# A nanobody against the 5'-nucleotidase YjjG

The starting design was a nanobody (VHH) modelled with all three CDR loops against a largely helical surface of the 5'-nucleotidase YjjG from Flavobacteriaceae, represented by what may be a single domain. Nothing here was measured: structures and binding effects alike are computational predictions.

Target sequence: MKIKNITDVFFDLDHTLWDFDKNSALTFEKIFEINKIEVEINKFLDIYLPINLNYWKLYREDKVSKETLRFGRLNDAFLALEVEVNREVIDKLSDDYIEHLSSFNHLFDNTFEILDYLNETTVYIL

Starting nanobody: QVQLVETGGGLVQPGGSLRLSCTASGFEELWLSNTWYRQAPGKQRELVAVILASGTYKNYTDSVRGRFTISRDNTKNMVYLQMNSLKPEDTAVYYCNVAYVKSWGQGTQVTVSS

In silico complex, binder last:
Amino acid sequence: MKIKNITDVFFDLDHTLWDFDKNSALTFEKIFEINKIEVEINKFLDIYLPINLNYWKLYREDKVSKETLRFGRLNDAFLALEVEVNREVIDKLSDDYIEHLSSFNHLFDNTFEILDYLNETTVYIL
Amino acid sequence: QVQLVETGGGLVQPGGSLRLSCTASGFEELWLSNTWYRQAPGKQRELVAVILASGTYKNYTDSVRGRFTISRDNTKNMVYLQMNSLKPEDTAVYYCNVAYVKSWGQGTQVTVSS
Repeated sequence: MKIKNITDVFFDLDHTLWDFDKNSALTFEKIFEINKIEVEINKFLDIYLPINLNYWKLYREDKVSKETLRFGRLNDAFLALEVEVNREVIDKLSDDYIEHLSSFNHLFDNTFEILDYLNETTVYIL
Repeated sequence: QVQLVETGGGLVQPGGSLRLSCTASGFEELWLSNTWYRQAPGKQRELVAVILASGTYKNYTDSVRGRFTISRDNTKNMVYLQMNSLKPEDTAVYYCNVAYVKSWGQGTQVTVSS
């Protein structure tokens, strides 16, 4: 497949090189176990992922602070699940999420194939 | 510094309707998730309705689903609870909250009685 224009080369390398969704899911499984949160992870993630995307959109638009984003995405998910979690536990979950997220490093299986392809096409961001 | 004010309560007959309003002053961030709670005499405060930060996700406790509607006016920073087909069991003090504010307003009394 040939790249048609330079914007095609701006493929999201963060998402490609590091499977953020998988690492995030593993991190939530771990921190829910540590903090004794009894929710089904897949149900939580189905609710959380769209909420998280909306908070990042608000953050990119300068409408919320990063602190509000980190608290709000968890608090909104628990509200939608009708699970009562107090403020202190949500704050701890937010801190634990960031601390443990980097310990799960799952790359896409074809990451090296993608990097080899990009190197061969020689189309770069100018 | 965030101050929440609930209005719109009153005495109404069963089957009637009321519209509760929630305003906030001192709130400097973009309009975020809002909730309505209620507390009947001798009972614990319970969640009634929630509207999330997007404005499109809404949820309700089972006892009010189909009768109550939460909505938001982003231009006025106001949240509403439209209550239709009211029952005596809906009698309570109703409180609104913004997810990041720990203080409560005075609430607004809703009384459903024949």

Residues are numbered sequentially along each chain, without an antibody numbering scheme. In CDR1, E29 hydrogen-bonded to target S65 and T68, L30 and L32 rested against target K63 and Y55, and S33 hydrogen-bonded to target D76. In CDR2, V50, L52, A53 and Y57 covered target I51, Y55, D76, L79 and A80, while N59 hydrogen-bonded to target E82. In CDR3, Y100 lay against target T68 and F71, and both its backbone and K102 reached target R87.

Each design was compared with the parent sequence, meaning the best one found up to that point.

## CDR3 and position 52 of CDR2

For the K102Y design, the predicted strength of binding persisted. Tyrosine lay against target R87 as lysine had and added a hydrogen bond to it, without evident benefit. The parent sequence kept its lysine.

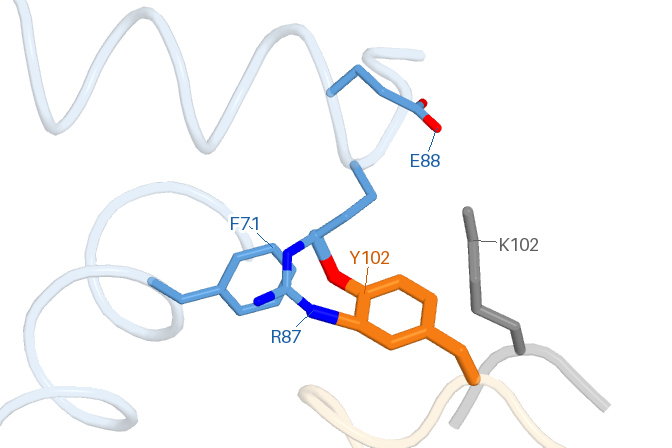
K102Y near target F71, R87 and E88, with the old side chain gray, the new one orange and target residues blue. In every panel, a dashed line is a polar contact in that particular model; the text follows the consensus of the predictions, so the two can differ.

The computed effect of A99V on binding was unfavorable. Alanine had only grazed target F71 and N75, and the valine design could not be placed reliably. A branched side chain may be too bulky here, though no contacts were available to confirm this.

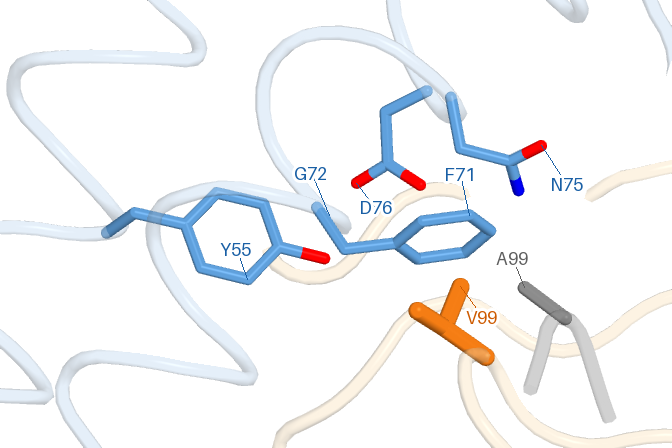
A99V with target F71, G72 and N75.

The L52N design probably bound worse, according to the prediction. Leucine had nestled against target I51 and D76, whereas asparagine yielded no trustworthy pose. A polar amide is plausibly a poor partner for the hydrocarbon side chain of I51.

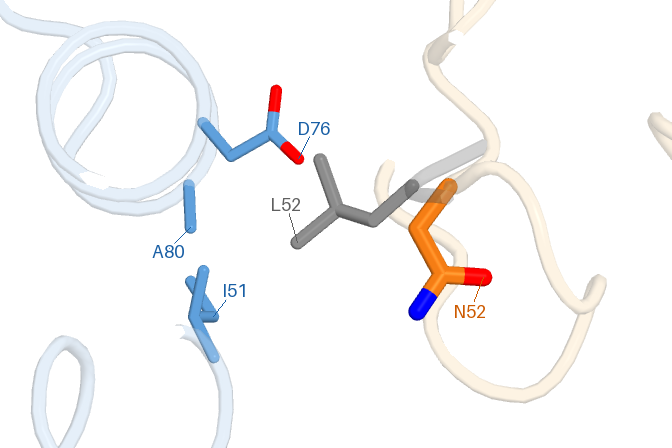
L52N, laid onto the earlier design's pose, with target I51, D76 and A80.

In the K102P design, predicted recognition of the target was intact. Proline gave up lysine's contact with target R87 and made no lasting replacement, suggesting that this contact contributed little. The starting design remained the parent sequence.

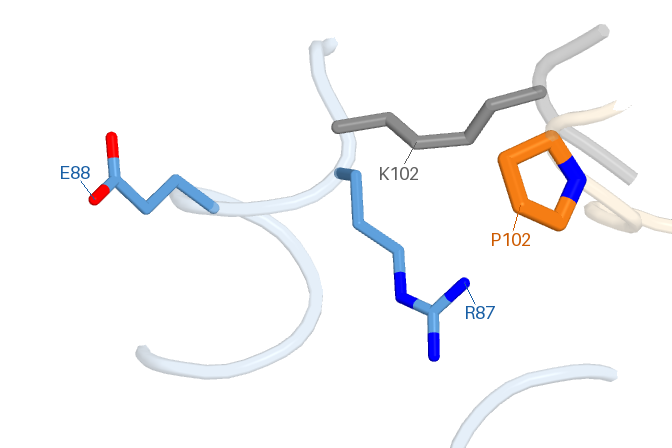
K102P with target R87 and E88.

The design combining L52I, Y100N and K102R was predicted to outperform the parent sequence by a wide margin. I52 kept leucine's contacts with target I51 and D76. N100 merely brushed target T68, giving up tyrosine's contacts with F71 and R87, and R102 lay against target R87 despite their like charges.

These local changes do not explain the gain. Elsewhere, however, binder Y57 settled against target L79 and hydrogen-bonded to its backbone and to target E82, so CDR2 may have seated better. No single mutation can be credited, and all three entered the new parent sequence.

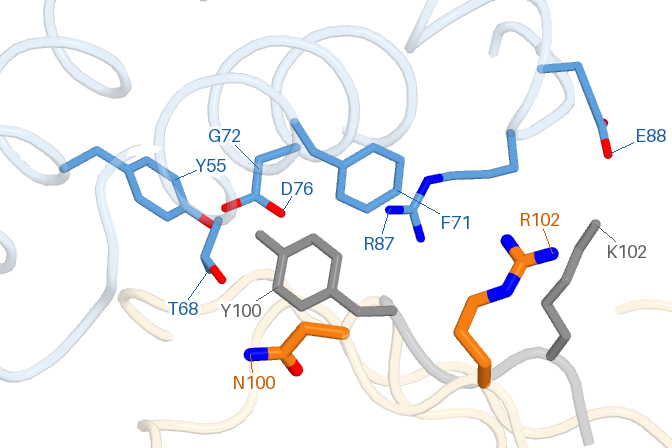
Y100N and K102R with target T68, F71 and R87.

## Position 57 and the flanking loops

Predicted affinity after Y57I, N100L and R102E stood far below that of the parent sequence. Two changes looked attractive: L100 lay against target T68 and F71, and E102 replaced a like-charge pairing with a salt bridge to target R87. Binder R65 also formed a salt bridge with target E82. But I57 touched only target I47 and A80, losing tyrosine's hold on L79 and E82. That loss may have outweighed the additions, although the mutations were not separated.

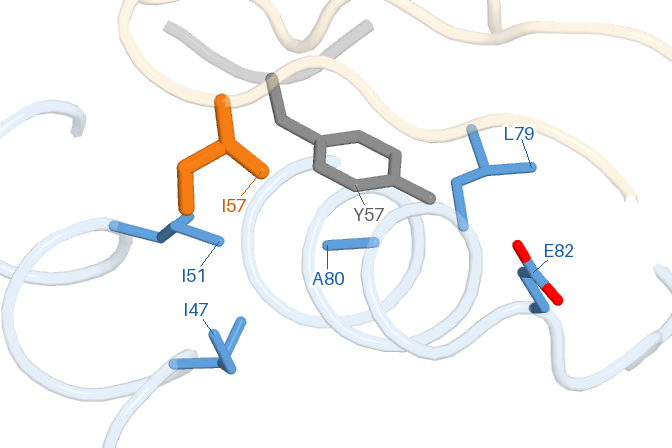
Y57I with target I47, L79, A80 and E82.

With E29Y, Y57L and N59K together, the predicted strength of binding shrank sharply. The original residues had all made hydrogen bonds: E29 to target T68, Y57 to target L79 and E82, and N59 to E82. No dependable pose emerged, so the loss could not be assigned to any one mutation.

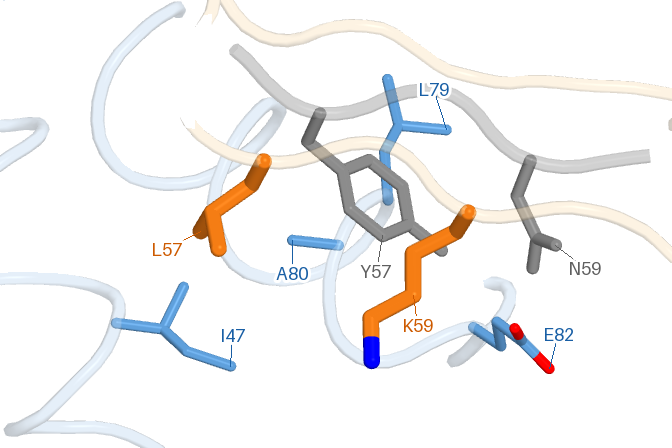
Y57L and N59K with target L79, A80 and E82.

The computed effect of W31F on binding was favorable. Neither tryptophan nor phenylalanine touched the target consistently, so contacts do not explain the result. The smaller ring might help CDR1 adopt a suitable shape, but that is conjecture. F31 joined the parent sequence.

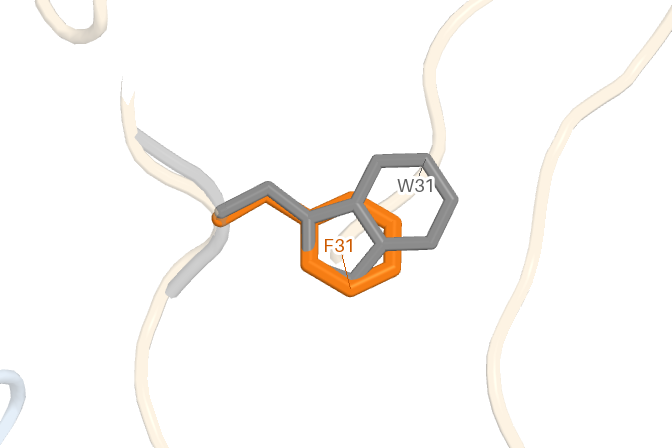
W31F, with no target residue close enough to be drawn.

## The CDR2 turn and its surroundings

The design with S54V, G55I and A99N probably bound worse, as modelled. Serine had barely reached target N54, and glycine had had no stable partner. V54 now met target I51 and Y55 and made a backbone hydrogen bond to N54, while I55 met target P50 and I51. N99 lost alanine's contact with target F71.

The pose shifted, and although new contacts formed elsewhere, binder L32 left target T68, and binder S33 and A53 lost their hydrogen bonds to target N75 and D76. The added bulk seems to have come at the expense of the existing fit.

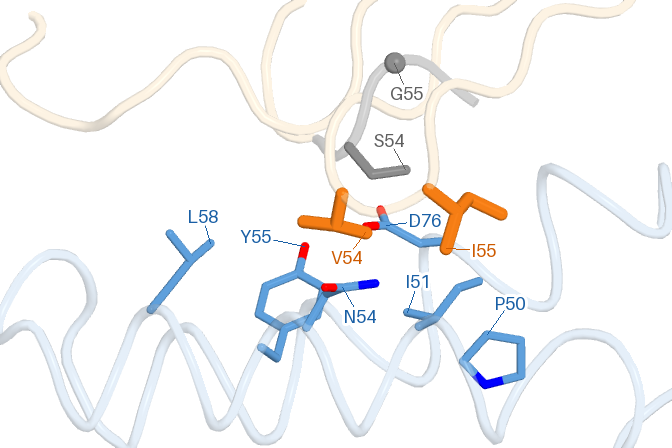
S54V and G55I with target P50, I51, N54 and Y55.

In the design with N34Q, S54V and G55I, predicted recognition of the target was poorer. Position 34 had no persistent target contact with either side chain. V54 and I55 again reached target I51, the pose again moved, and the same links from binder L32, S33 and A53 disappeared. Since A99 was retained, those losses did not require its mutation.

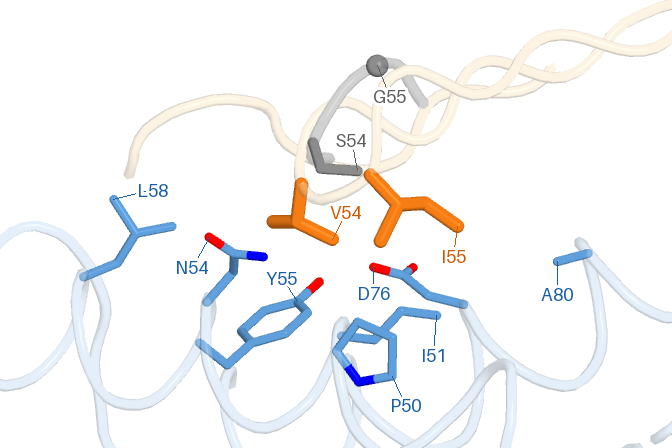
S54V and G55I with target I51, N54 and Y55.

S54V alone was predicted to underperform the parent sequence badly. Valine only skimmed target N54, as serine had, yet the binder shifted and its S33, A53 and Y57 lost hydrogen bonds to target N75, D76 and L79. Valine's branching may disturb the turn. The penalty exceeded that of the two preceding combinations, a warning that effects need not add up.

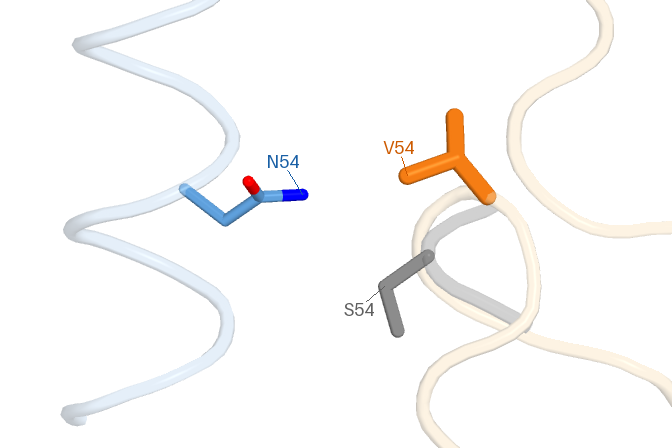
S54V with target N54.

## Contacts along the target's central stretch

Predicted affinity after E29K stood below that of the parent sequence. Glutamate had lain against target V64 and T68 and hydrogen-bonded to T68 and to both the side chain and backbone of S65. Lysine only grazed target K63. A carboxylate can accept hydrogen bonds from hydroxyls and backbone amides, whereas lysine's ammonium group cannot, which likely accounts for the loss.

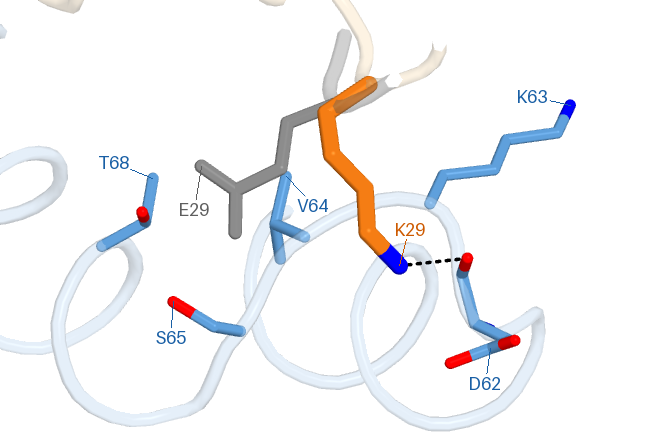
E29K with target K63, V64, S65 and T68.

For A99N alone, the predicted strength of binding shrank. Asparagine kept alanine's contact with target F71 and added a backbone hydrogen bond to target R87, while binder R102 gained a salt bridge with target E88. However, binder Y57 lost its hydrogen bond to target L79. Together with A99V, this suggests that position 99 suits a small side chain.

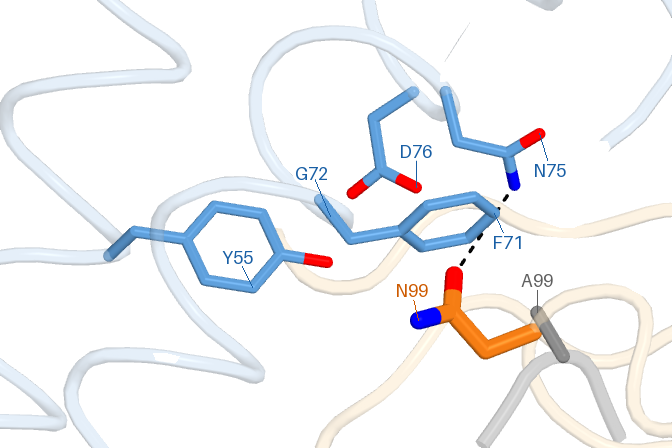
A99N with target F71, G72 and N75.

The computed effect of G55I alone was unfavorable. Isoleucine reached target P50 and I51, which glycine had not, but binder L32, S33 and A53 once more lost their links to target T68, N75 and D76. Glycine's small size or backbone freedom may let the loop sit properly.

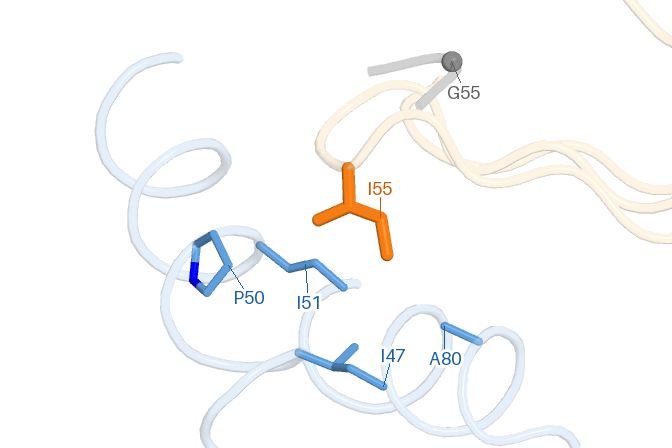
G55I with target P50 and I51, the old binder laid onto the new pose.

The design with E28T, G55I and A99N probably bound far worse, by the same predictions. T28 lost glutamate's faint contact with target K63, I55 met target I51, and N99 only brushed target T68, F71 and R87. The pose shifted, separating binder L32 from target T68 and breaking hydrogen bonds from binder A53 and Y57 to target D76 and L79. G55I and A99N were each unfavorable alone, so the role of E28T remains unclear.

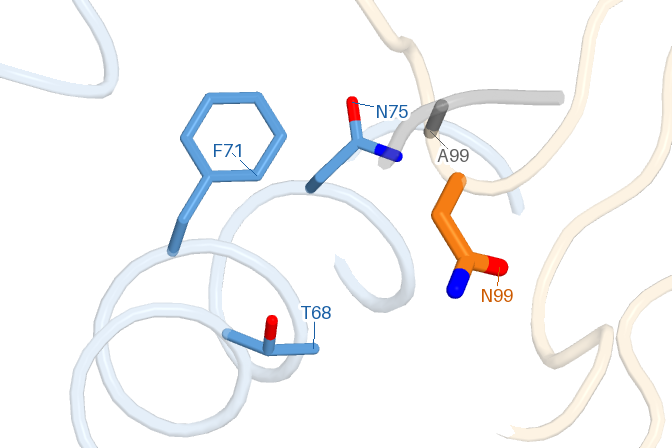
A99N with target T68, F71 and N75.

## Side chains facing target Y55, F71 and L79

In the L32F design, predicted recognition of the target was much poorer. Leucine had fitted among target Y55, T68 and F71, while phenylalanine kept only T68. Aromatic neighbors do not guarantee a home for another ring, and the larger, flatter side chain apparently could not occupy the same space.

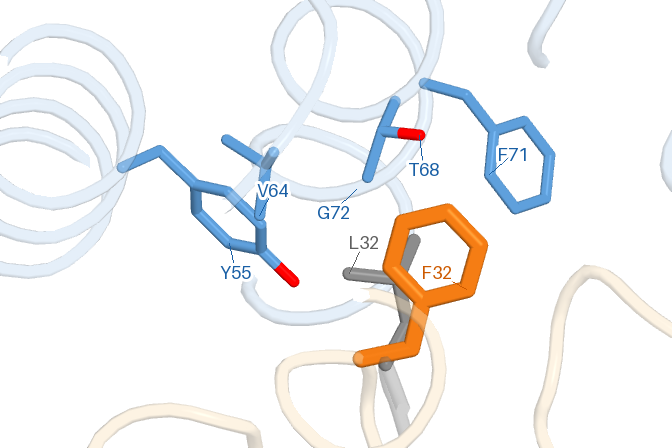
L32F with target Y55, T68 and F71.

Y57L alone was predicted to fall far short of the parent sequence. Leucine retained the contact with target A80 but lost target L79 and tyrosine's hydrogen bonds, and binder I52 also left L79. Either the ring or its hydroxyl could have been the important feature.

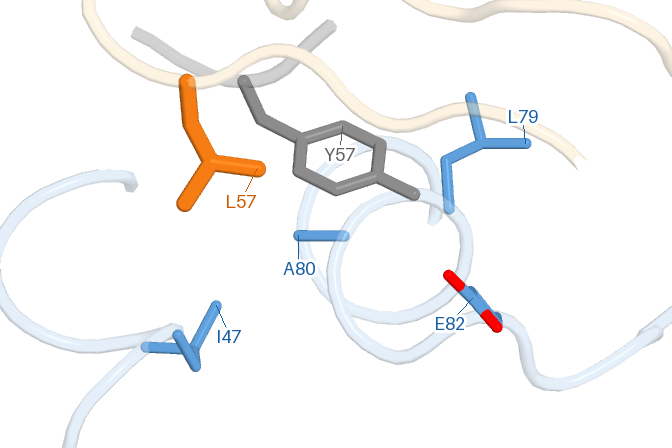
Y57L with target L79, A80 and E82.

Predicted affinity after Y57F stood level with that of the parent sequence. Phenylalanine lacked the hydrogen bonds but still lay across target L79, A80 and E82. The ring therefore seems to matter more than the hydroxyl, consistent with the poor results of the leucine and isoleucine designs. The parent sequence kept Y57.

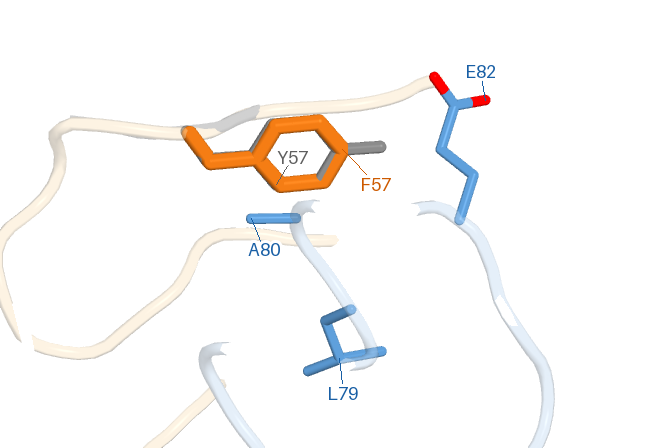
Y57F with target L79, A80 and E82.

With S54V, A99N and V101L together, the predicted strength of binding shrank greatly. V54 still barely reached target N54, N99 exchanged target F71 for a glancing contact with target Y55, and position 101 remained without a stable partner. Binder N100 gained a hydrogen bond to target N75, but binder L32, S33 and A53 lost their usual links. S54V alone had cost about as much, so little can be concluded about V101L.

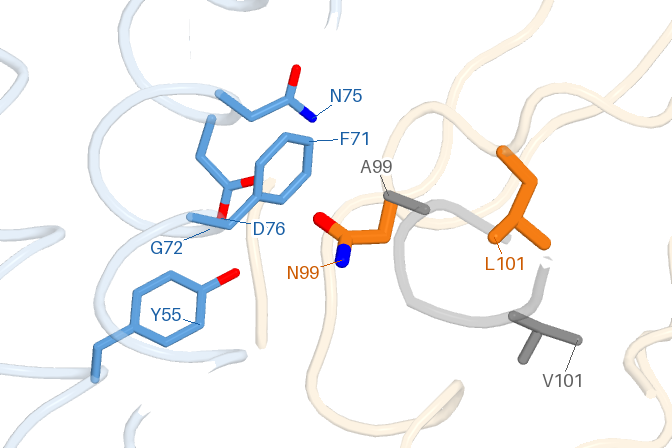
A99N and V101L with target Y55, F71 and N75.

## What this surface asks of a binder

The best design carried W31F, L52I, Y100N and K102R. It was predicted to bind far better than the starting design, with moderate confidence in the modelled interface.

Final sequence: QVQLVETGGGLVQPGGSLRLSCTASGFEELFLSNTWYRQAPGKQRELVAVIIASGTYKNYTDSVRGRFTISRDNTKNMVYLQMNSLKPEDTAVYYCNVANVRSWGQGTQVTVSS

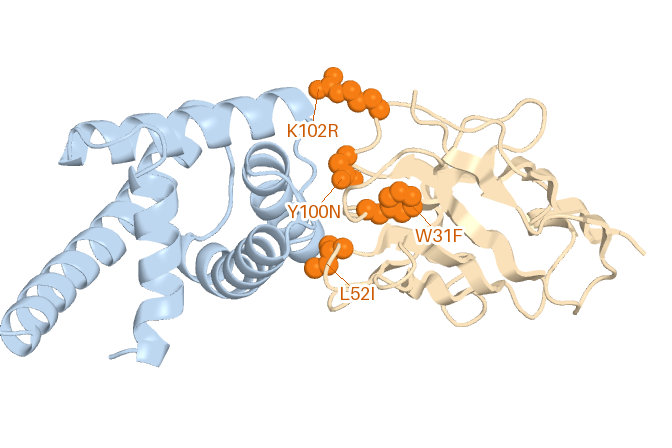
The whole final complex, with the target pale blue, the binder pale orange and side chains that differ from the start as orange spheres.

The predictions favor a binder with glutamate at 29 to accept hydrogen bonds from target S65 and T68, leucine at 32 among target Y55, T68 and F71, and a small alanine at 99 beside F71. Against target I51, L79 and A80, they favor an aliphatic residue at binder position 52 and an aromatic ring, tyrosine or phenylalanine, at 57. Phenylalanine was preferred to tryptophan at 31 for reasons the contacts do not reveal, while position 102 tolerated quite different side chains.

The predictions also favor keeping S54 and G55 small in the binder, since enlarging them repeatedly broke the hydrogen bonds from binder S33 and A53 to target N75 and D76. They argue against lysine at 29, phenylalanine at 32, asparagine at 52, leucine at 57 and larger residues at 99. On this surface, added contacts were a poor trade when they displaced the existing fit.